Q: The target is a bacterial DUF3224 domain-containing protein, with this sequence: MAGKQIGEFSLKFTTLISSPGPAGDVHRQVIWEGTSTGFGTVFTTTTYSGGSKSGTFSETGTAFLDNGGFLHAIGQGTYESTGTHRWHTTGFLQLSDGRRICHEGDIDLAERSWKGKVFEMS

The starting design is a 69-residue minibinder: MLEEAKEELQKKAEEEIKEIKKEDPDVPAGYFFSIIDDEENGTYILQAIVTWSVNGKLRYAEFSASAKK

A model of the two together, with the target as the first chain:
């Protein structure tokens, strides 16, 4: 499904916001910052729905490109546990320049990291 | 018109998620909307994109509708 790998991303967890959800649950929102090959400095916000085993997330972000421009992204992804406070993720992003990319990665809470690969959607 | 298109695509996305979960009820699946301004035709192209994963790999489906500006 994913096309050619076009790079890698490496993000750090900065802030978690826990807020009341509509069904009495707790929504978790995380702000990540770091880099992504070909996209410069990235700030992205994910909002997670689901439990400790698996769930989904929405994603919005901005890439501040090395050439001085910027792109915005909006998308959706999944997470699935791979161990204690570790998750494998997939995501689909629609970029403001019309491109579509997907990413596959891993979250490690002990490192406060989210790292993975970026693929071109065709 | 845009709101009607969004409601229709939301219905399709939710139906797709139900079909996905028939195979495996535990699979996480969600969707989001993307809007494209089709200036040539004076319309918006609204897309709903459903995402889930199989064996750690992204799967997706998309539905589109046009709406008059």
């Amino acid at each position: 499904m994913a096309g050619k790998q076009i790079g890698e991303f490496s993000l750090k967890f900065t802030t978690l916001i826990s807020s009341p959800g509509p069904a009495g649950d707790v929504h978790r929102q995380v702000i990540w910052e770091g880099t992504s090959t070909g996209f410069g400095t990235v700030f992205t916000t994910t909002t997670y729905s689901g439990g400790s085993k698996s769930g989904t997330f929405s994603e919005t972000g901005t890439a501040f490109l090395d050439n001085g421009g910027f792109l915005h992204a909006i998308g959706q992804g999944t997470y699935e546990s791979t161990g204690t406070h570790r998750w494998h993720t997939t995501g689909f992003l629609q970029l403001s320049d019309g491109r579509r990319i997907c990413h596959e990665g891993d979250i490690d809470l002990a490192e406060r990291s989210w790292k993975g690969k970026v693929f071109e959607m065709s | 018109m845009l709101e009607e298109a969004k409601e229709e695509l939301q219905k399709k996305a939710e139906e797709e998620i139900k079909e996905i979960k028939k195979e495996d009820p535990d699979v996480p699946a969600g969707y989001f909307f993307s809007i494209i301004d089709d200036e040539e035709n004076g319309t918006y192209i609204l897309q709903a994109i459903v995402t889930w994963s199989v064996n750690g790999k992204l799967r997706y489906a998309e539905f589109s509708a046009s709406a008059k500006k």

How does it sit on the target?

A: Nothing here is measured in a lab; structures and outcomes alike are computer predictions. The binder lays three strands against the target's strands. Its Phe32, Ile49, Thr51, Leu58 and Tyr60 surround target Phe92. Farther out, binder Gln47 and Glu62 meet target Arg100, while binder Ser53 and the Gly56 backbone hydrogen-bond to target Glu80 and His88, respectively.

Q: What do the binder replacements Leu58Val and Glu62Ile do in the third strand?

A: This candidate is predicted to bind more tightly and becomes the incumbent, the design to build on and compare against. Val58 keeps leucine's contacts with target Thr90 and Cys102, trades Gly91 and Phe92 for Ala2 and Glu104, and adds a backbone hydrogen bond to Glu104. Ile62 gives up the salt bridge to target Arg100. Elsewhere, binder Pro28, Ser34 and Arg59 gain contacts. Both new side chains are beta-branched, forking near the backbone, which may favor the strand, but neither can be credited alone.

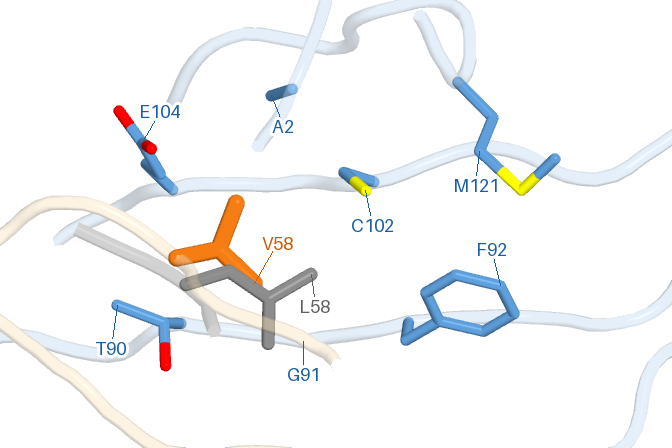
Leu58Val, with the old side chain gray, the new one orange, and target residues including Thr90, Cys102 and Glu104 blue. These views use one predicted model apiece and draw its polar contacts as dashes; the text follows the consensus of the predictions, so the two can differ.

Q: What about Phe33Val with Lys57Tyr?

A: Predicted binding is much weaker, with no reliable placement on the target. Phe33 only grazes target Ile74, and Lys57 target Thr90 and Glu104, so their contacts do not explain the loss.

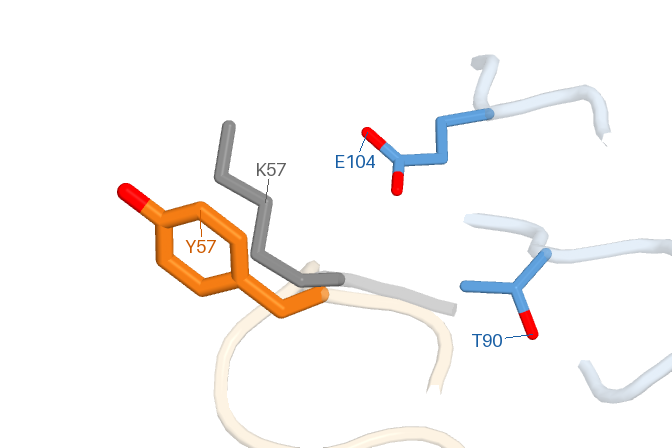
Lys57Tyr, overlaid on the incumbent's pose near target Thr90 and Glu104.

Q: And Val58Tyr with Arg59Trp?

A: The pair is predicted to bind far more weakly. In the incumbent, Val58 fits against target Thr90 and Cys102, and Arg59 against target Met1. Two bulky rings may crowd this stretch, though their positions are uncertain.

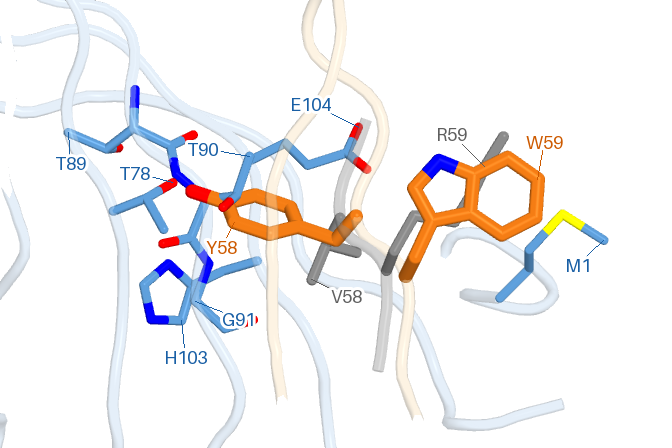
Val58Tyr and Arg59Trp, overlaid on the incumbent's pose near target Met1, Thr90 and Glu104.

Q: How does Phe32Tyr fare with Gly56Ser?

A: Much weaker binding is expected, and no clear arrangement emerges. Tyrosine adds a hydroxyl to a first-strand ring lying against target Ile74 and Phe92, where burying it could be costly. Serine alters the loop bonded to target His88, so either could contribute.

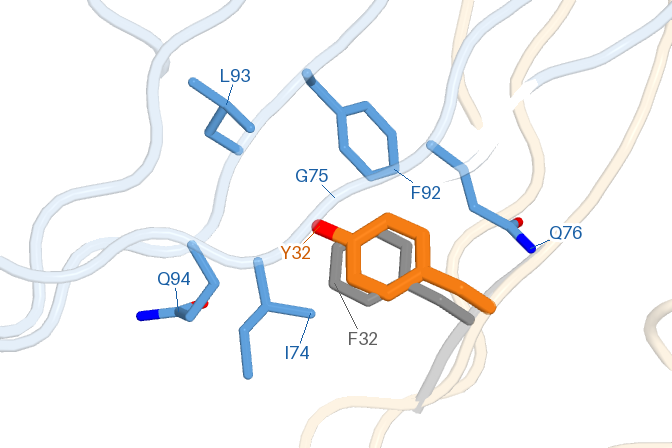
Phe32Tyr beside target Ile74, Gln76, Phe92 and Gln94.

Q: What happens with Gln47Trp and Ser53Lys in the second strand?

A: They are predicted to weaken binding greatly, leaving the docking uncertain. The original residues hydrogen-bond to target Arg100 and Glu80, respectively. Lysine complements glutamate's charge, but both replacements may be too large to preserve those pairings.

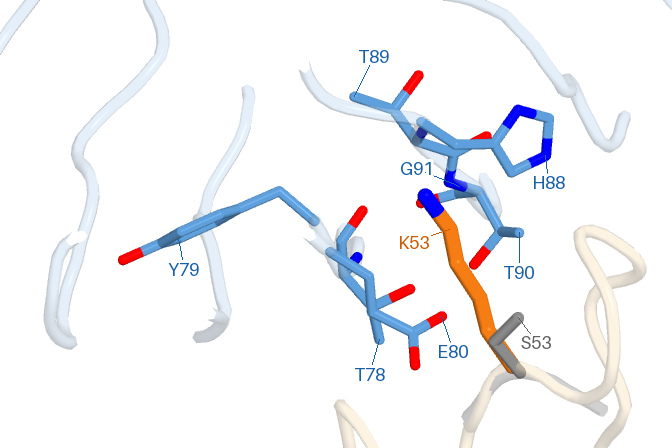
Ser53Lys, overlaid on the incumbent's pose near target Thr78, Glu80 and His88.

Q: Suppose the replacements are Phe32Leu and Tyr60Leu?

A: That candidate is predicted to bind much more weakly and cannot be placed with confidence. Both original rings touch target Phe92, and Tyr60 also hydrogen-bonds to target Met1 and Ser122. Leucine is hydrophobic but offers neither a flat face nor a hydroxyl.

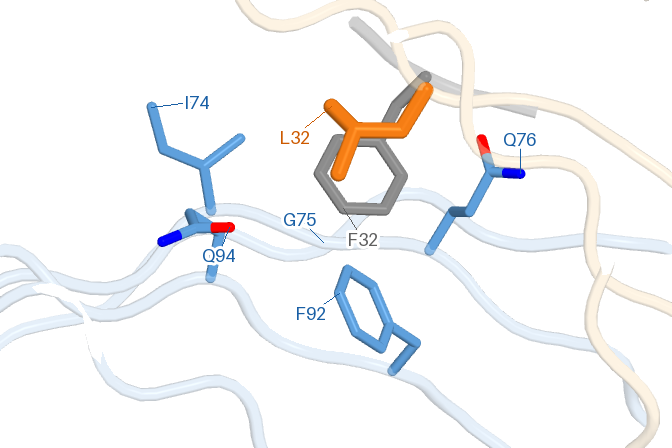
Phe32Leu beside target Ile74, Gln76 and Phe92.

Q: What does Val58Ala do alone?

A: It makes predicted binding far weaker, with no dependable pose. Alanine lacks two of valine's methyl groups, suggesting that this position needs enough bulk to reach target Thr90 and Cys102, a residue that favors strands, or both.

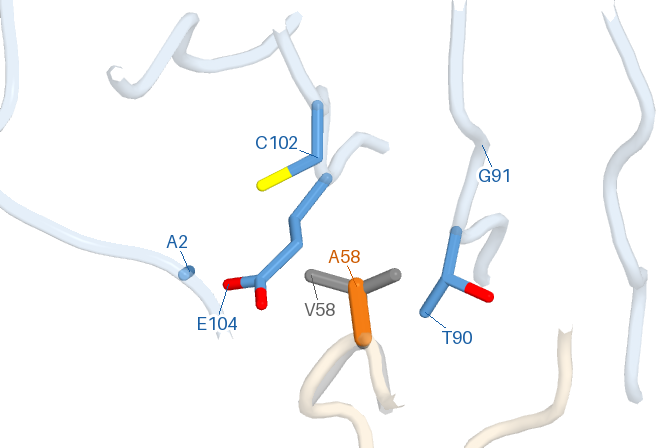
Val58Ala beside target Ala2, Thr90, Cys102 and Glu104.

Q: How about Ala29Leu with Gln47Asp?

A: Binding is expected to be much weaker, and the new contacts are unresolved. Loop residue Ala29 only brushes target Thr56, while Gln47 bonds to target Arg100. Aspartate may be too short despite its favorable charge, or leucine may disturb the loop.

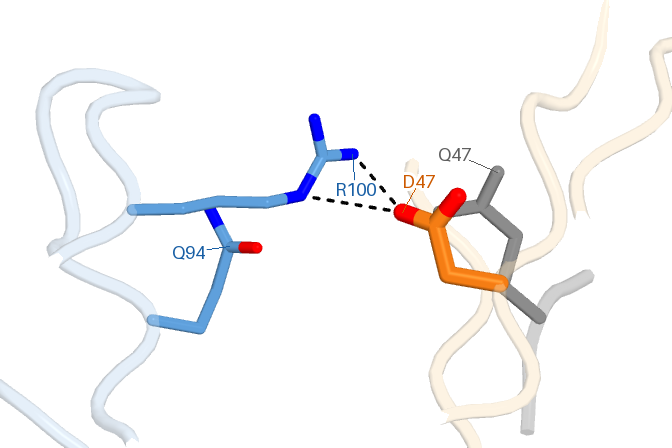
Gln47Asp beside target Gln94 and Arg100.

Q: And Tyr31Glu with Gly56Ala?

A: This candidate is predicted to bind far more weakly, without a settled position. Tyr31 hardly reaches target Gln76, and Gly56 holds target His88 through its backbone, so the contacts offer no clear cause.

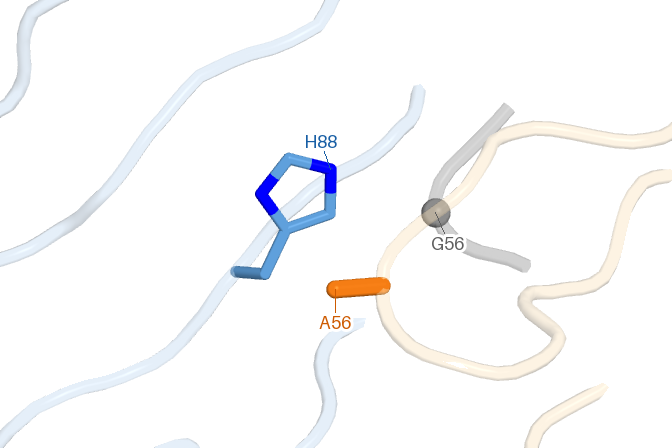
Gly56Ala beside target His88.

Q: What is the effect of Tyr60Phe?

A: It is predicted to bind more weakly. The ring still rests on target Phe92, Cys102 and Met121, but loses its packing against target Met1 and the hydrogen bonds to Met1 and Ser122. Only the hydroxyl is removed, so it probably helps secure the target's two chain ends.

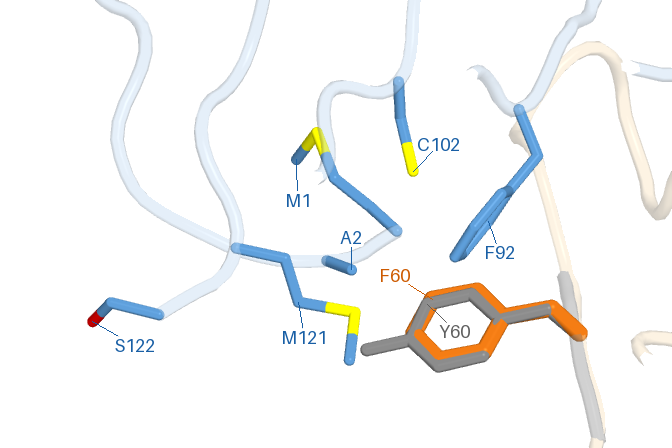
Tyr60Phe among target Met1, Phe92, Met121 and Ser122.

Q: What about Phe32Met and Ser34Val in the first strand?

A: Together they are predicted to bind more tightly, and both enter the incumbent. Met32 keeps the ring's contacts with target Ile74, Gly75, Gln76 and Phe92, but not Gln94. Val34 rests against target Gln94, replacing serine's hydrogen bonds to it and Arg100. Binder Pro28 gains target Ser54, while binder Thr51 loses target Phe92. A flexible hydrophobic chain near a strand-favoring valine may fit better, though their contributions cannot be separated.

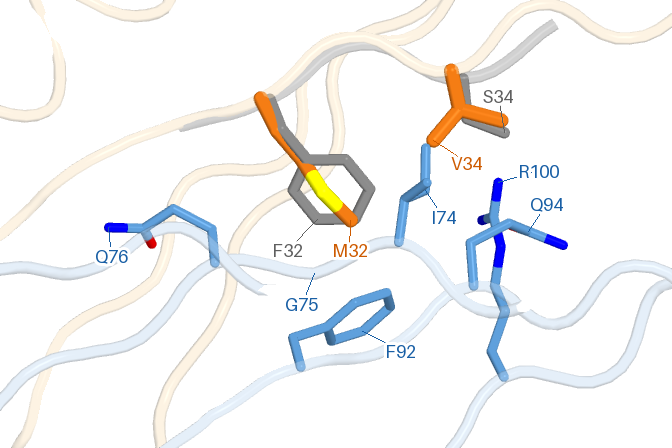
Phe32Met and Ser34Val beside target Ile74, Phe92, Gln94 and Arg100.

Q: How do Tyr31Gln and Val58Ser compare with that?

A: Much weaker binding is predicted, with no trustworthy arrangement. Tyr31 only skims target Gln76, whereas Val58 sits against target Thr90, Cys102 and Glu104. Small, polar serine is the likelier cause, given the alanine result there.

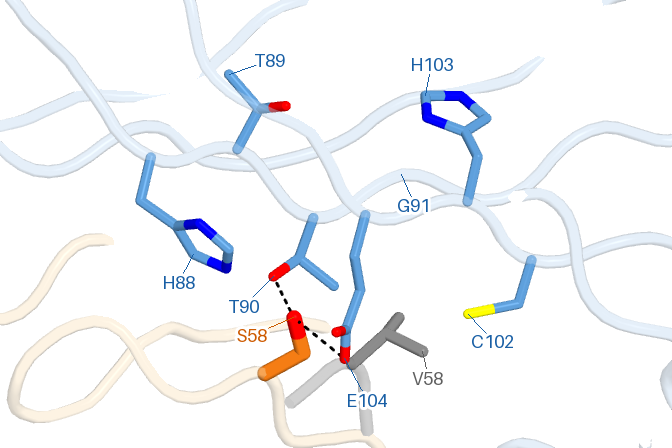
Val58Ser beside target Thr90, Cys102 and Glu104.

Q: And Thr51Val in the second strand?

A: The candidate is predicted to bind more tightly and becomes the incumbent. Valine keeps threonine's contact with target Gln76 and regains Phe92. Swapping a hydroxyl for a methyl preserves the shape while presumably suiting that aromatic neighbor better.

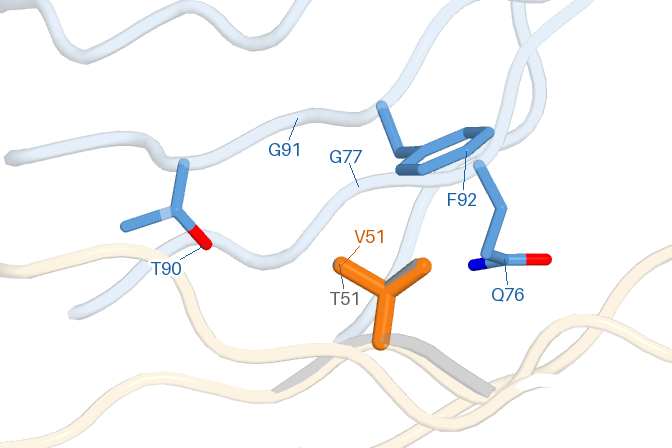
Thr51Val beside target Gln76, Thr90 and Phe92.

Q: What does Gly56Leu do in the loop?

A: Predicted binding is about the same, so glycine stays. Leucine retains the backbone bond to target His88 and leans on His88 and Glu80, while binder Pro28 loses Glu80, perhaps an even trade. Glycine thus seems dispensable, which casts suspicion on the replacements paired earlier with Gly56Ser and Gly56Ala.

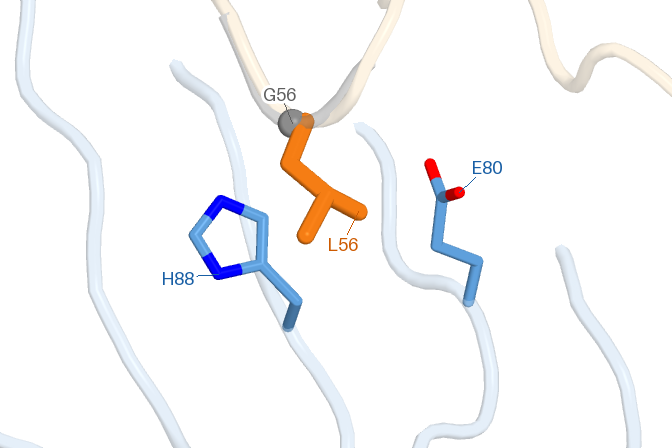
Gly56Leu beside target Glu80 and His88.

Q: What follows from Met32Ile with Tyr60Glu?

A: The design is predicted to bind far more weakly, and its placement is unclear. In the incumbent, Met32 covers target Ile74 through Gln76, while Tyr60 bonds to the backbone of target Met1 and Met121. Glutamate would bring a charge into that ring's largely hydrophobic site, and isoleucine's branching may also matter.

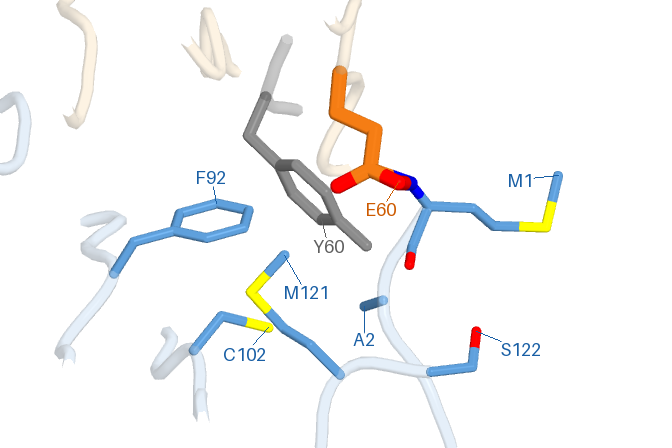
Tyr60Glu among target Met1, Phe92, Cys102 and Met121.

Q: How about Ser53Asn with Lys57Ala?

A: Modelled binding is much weaker. Asn53 hydrogen-bonds to target Glu104 instead of serine's partner Glu80, and Ala57 loses lysine's glancing contacts with target Thr90 and Glu104. The switch suggests a shifted fit, and removing a positive charge near glutamate may add to the cost.

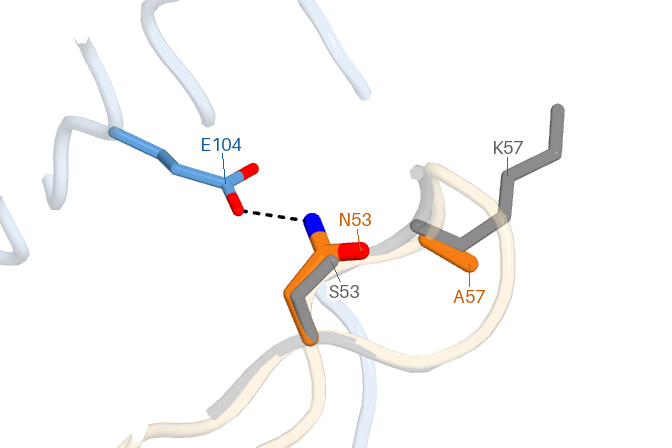
Ser53Asn and Lys57Ala near target Glu104, with the incumbent overlaid on the new pose.

Q: And Phe33Tyr with Tyr60Met?

A: This pair is predicted to bind much more weakly. Met60 keeps tyrosine's packing partners and has a backbone bond to target Met1, but lacks the bond to target Met121. Tyr33 makes no lasting contact, and binder Val51 loses target Phe92. Methionine may support this cluster less well than a rigid ring.

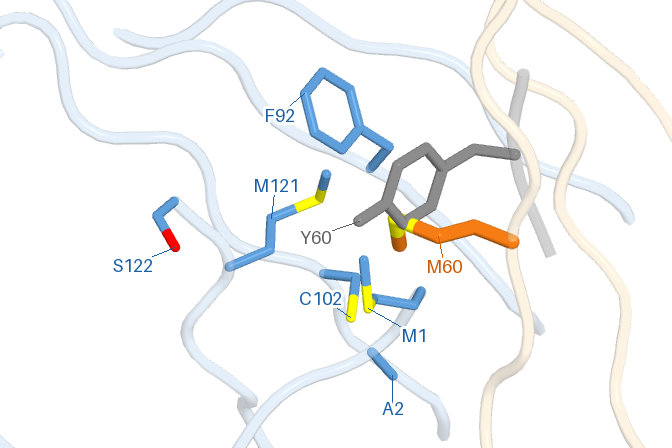
Tyr60Met among target Met1, Phe92, Cys102 and Met121.

Q: What about Met32Leu with Tyr60Lys?

A: Far weaker binding is expected, with no convincing pose. Leucine reshapes the side chain facing target Ile74, while lysine puts a charge where tyrosine meets target Phe92 and Met121. As with glutamate, that charge is a plausible but unisolated cause.

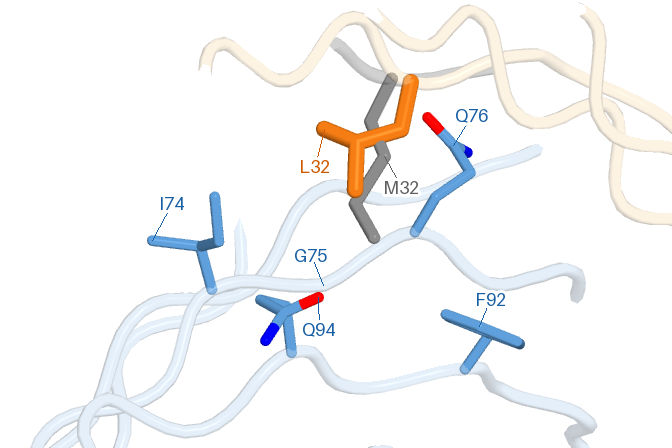
Met32Leu, overlaid on the incumbent's pose near target Ile74, Gly75 and Gln76.

Q: How do Ile49Met and Lys57Val fare?

A: They are predicted to bind much more weakly. Second-strand Met49 keeps target Phe92 and also reaches Arg100 and Met121, but binder Tyr60 loses Phe92. Val57, like lysine, only grazes the target. The longer methionine may displace the tyrosine, though the lost lysine could matter too.

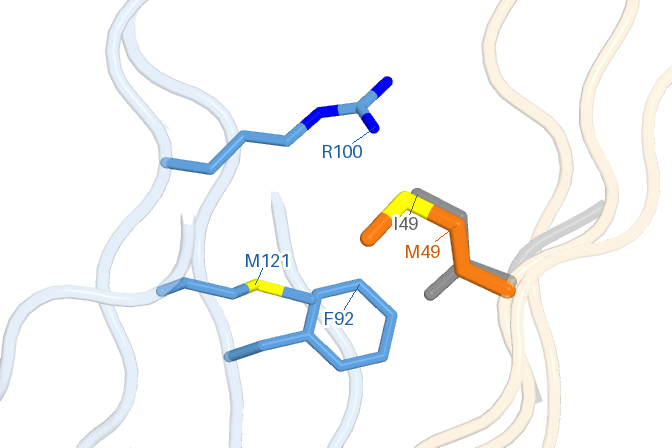
Ile49Met beside target Phe92, Arg100 and Met121.

Q: Which design comes out best overall?

A: The incumbent carrying Phe32Met, Ser34Val, Thr51Val, Leu58Val and Glu62Ile has a confidently modelled interface and is predicted to bind far more tightly than the start. Its sequence is: MLEEAKEELQKKAEEEIKEIKKEDPDVPAGYMFVIIDDEENGTYILQAIVVWSVNGKVRYAIFSASAKK

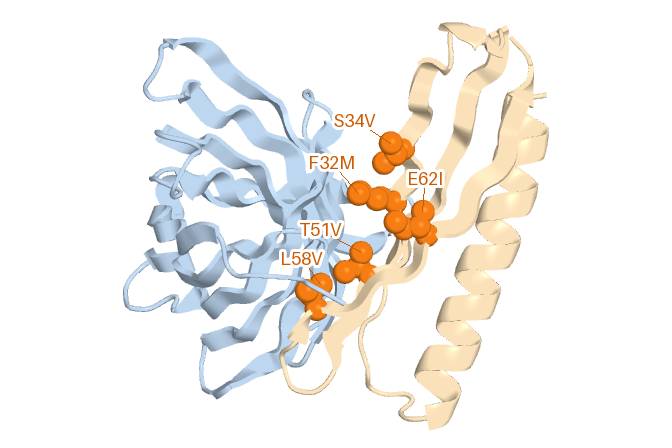
The whole final complex, with the target pale blue, the binder pale orange, and side chains that differ from the start as orange spheres.

Q: What does this target want from a binder?

A: The predictions favor a closely fitted hydrophobic face around target Phe92, supplied by binder Ile49, Val51 and Tyr60. Single replacements give the clearest evidence: valine over threonine at 51, valine over alanine at 58, and tyrosine over phenylalanine at 60. Binder Met32 and Val34 are favored as a pair, covering target Ile74 through Gln76 and Gln94. At the rim, the best design keeps polar Gln47 and Ser53 facing target Arg100 and Glu80, while position 56 bonds through its backbone and tolerates leucine. The salt bridge from binder position 62 appears unnecessary.

The predictions disfavor shrinking Val58 or removing Tyr60's hydroxyl. Less certainly, because the replacements come in pairs, they also argue against charge at binder position 60, large rings at 58 and 59, longer side chains at 49 and 53, and changing Tyr31, Phe33 or Lys57 merely because they make little contact.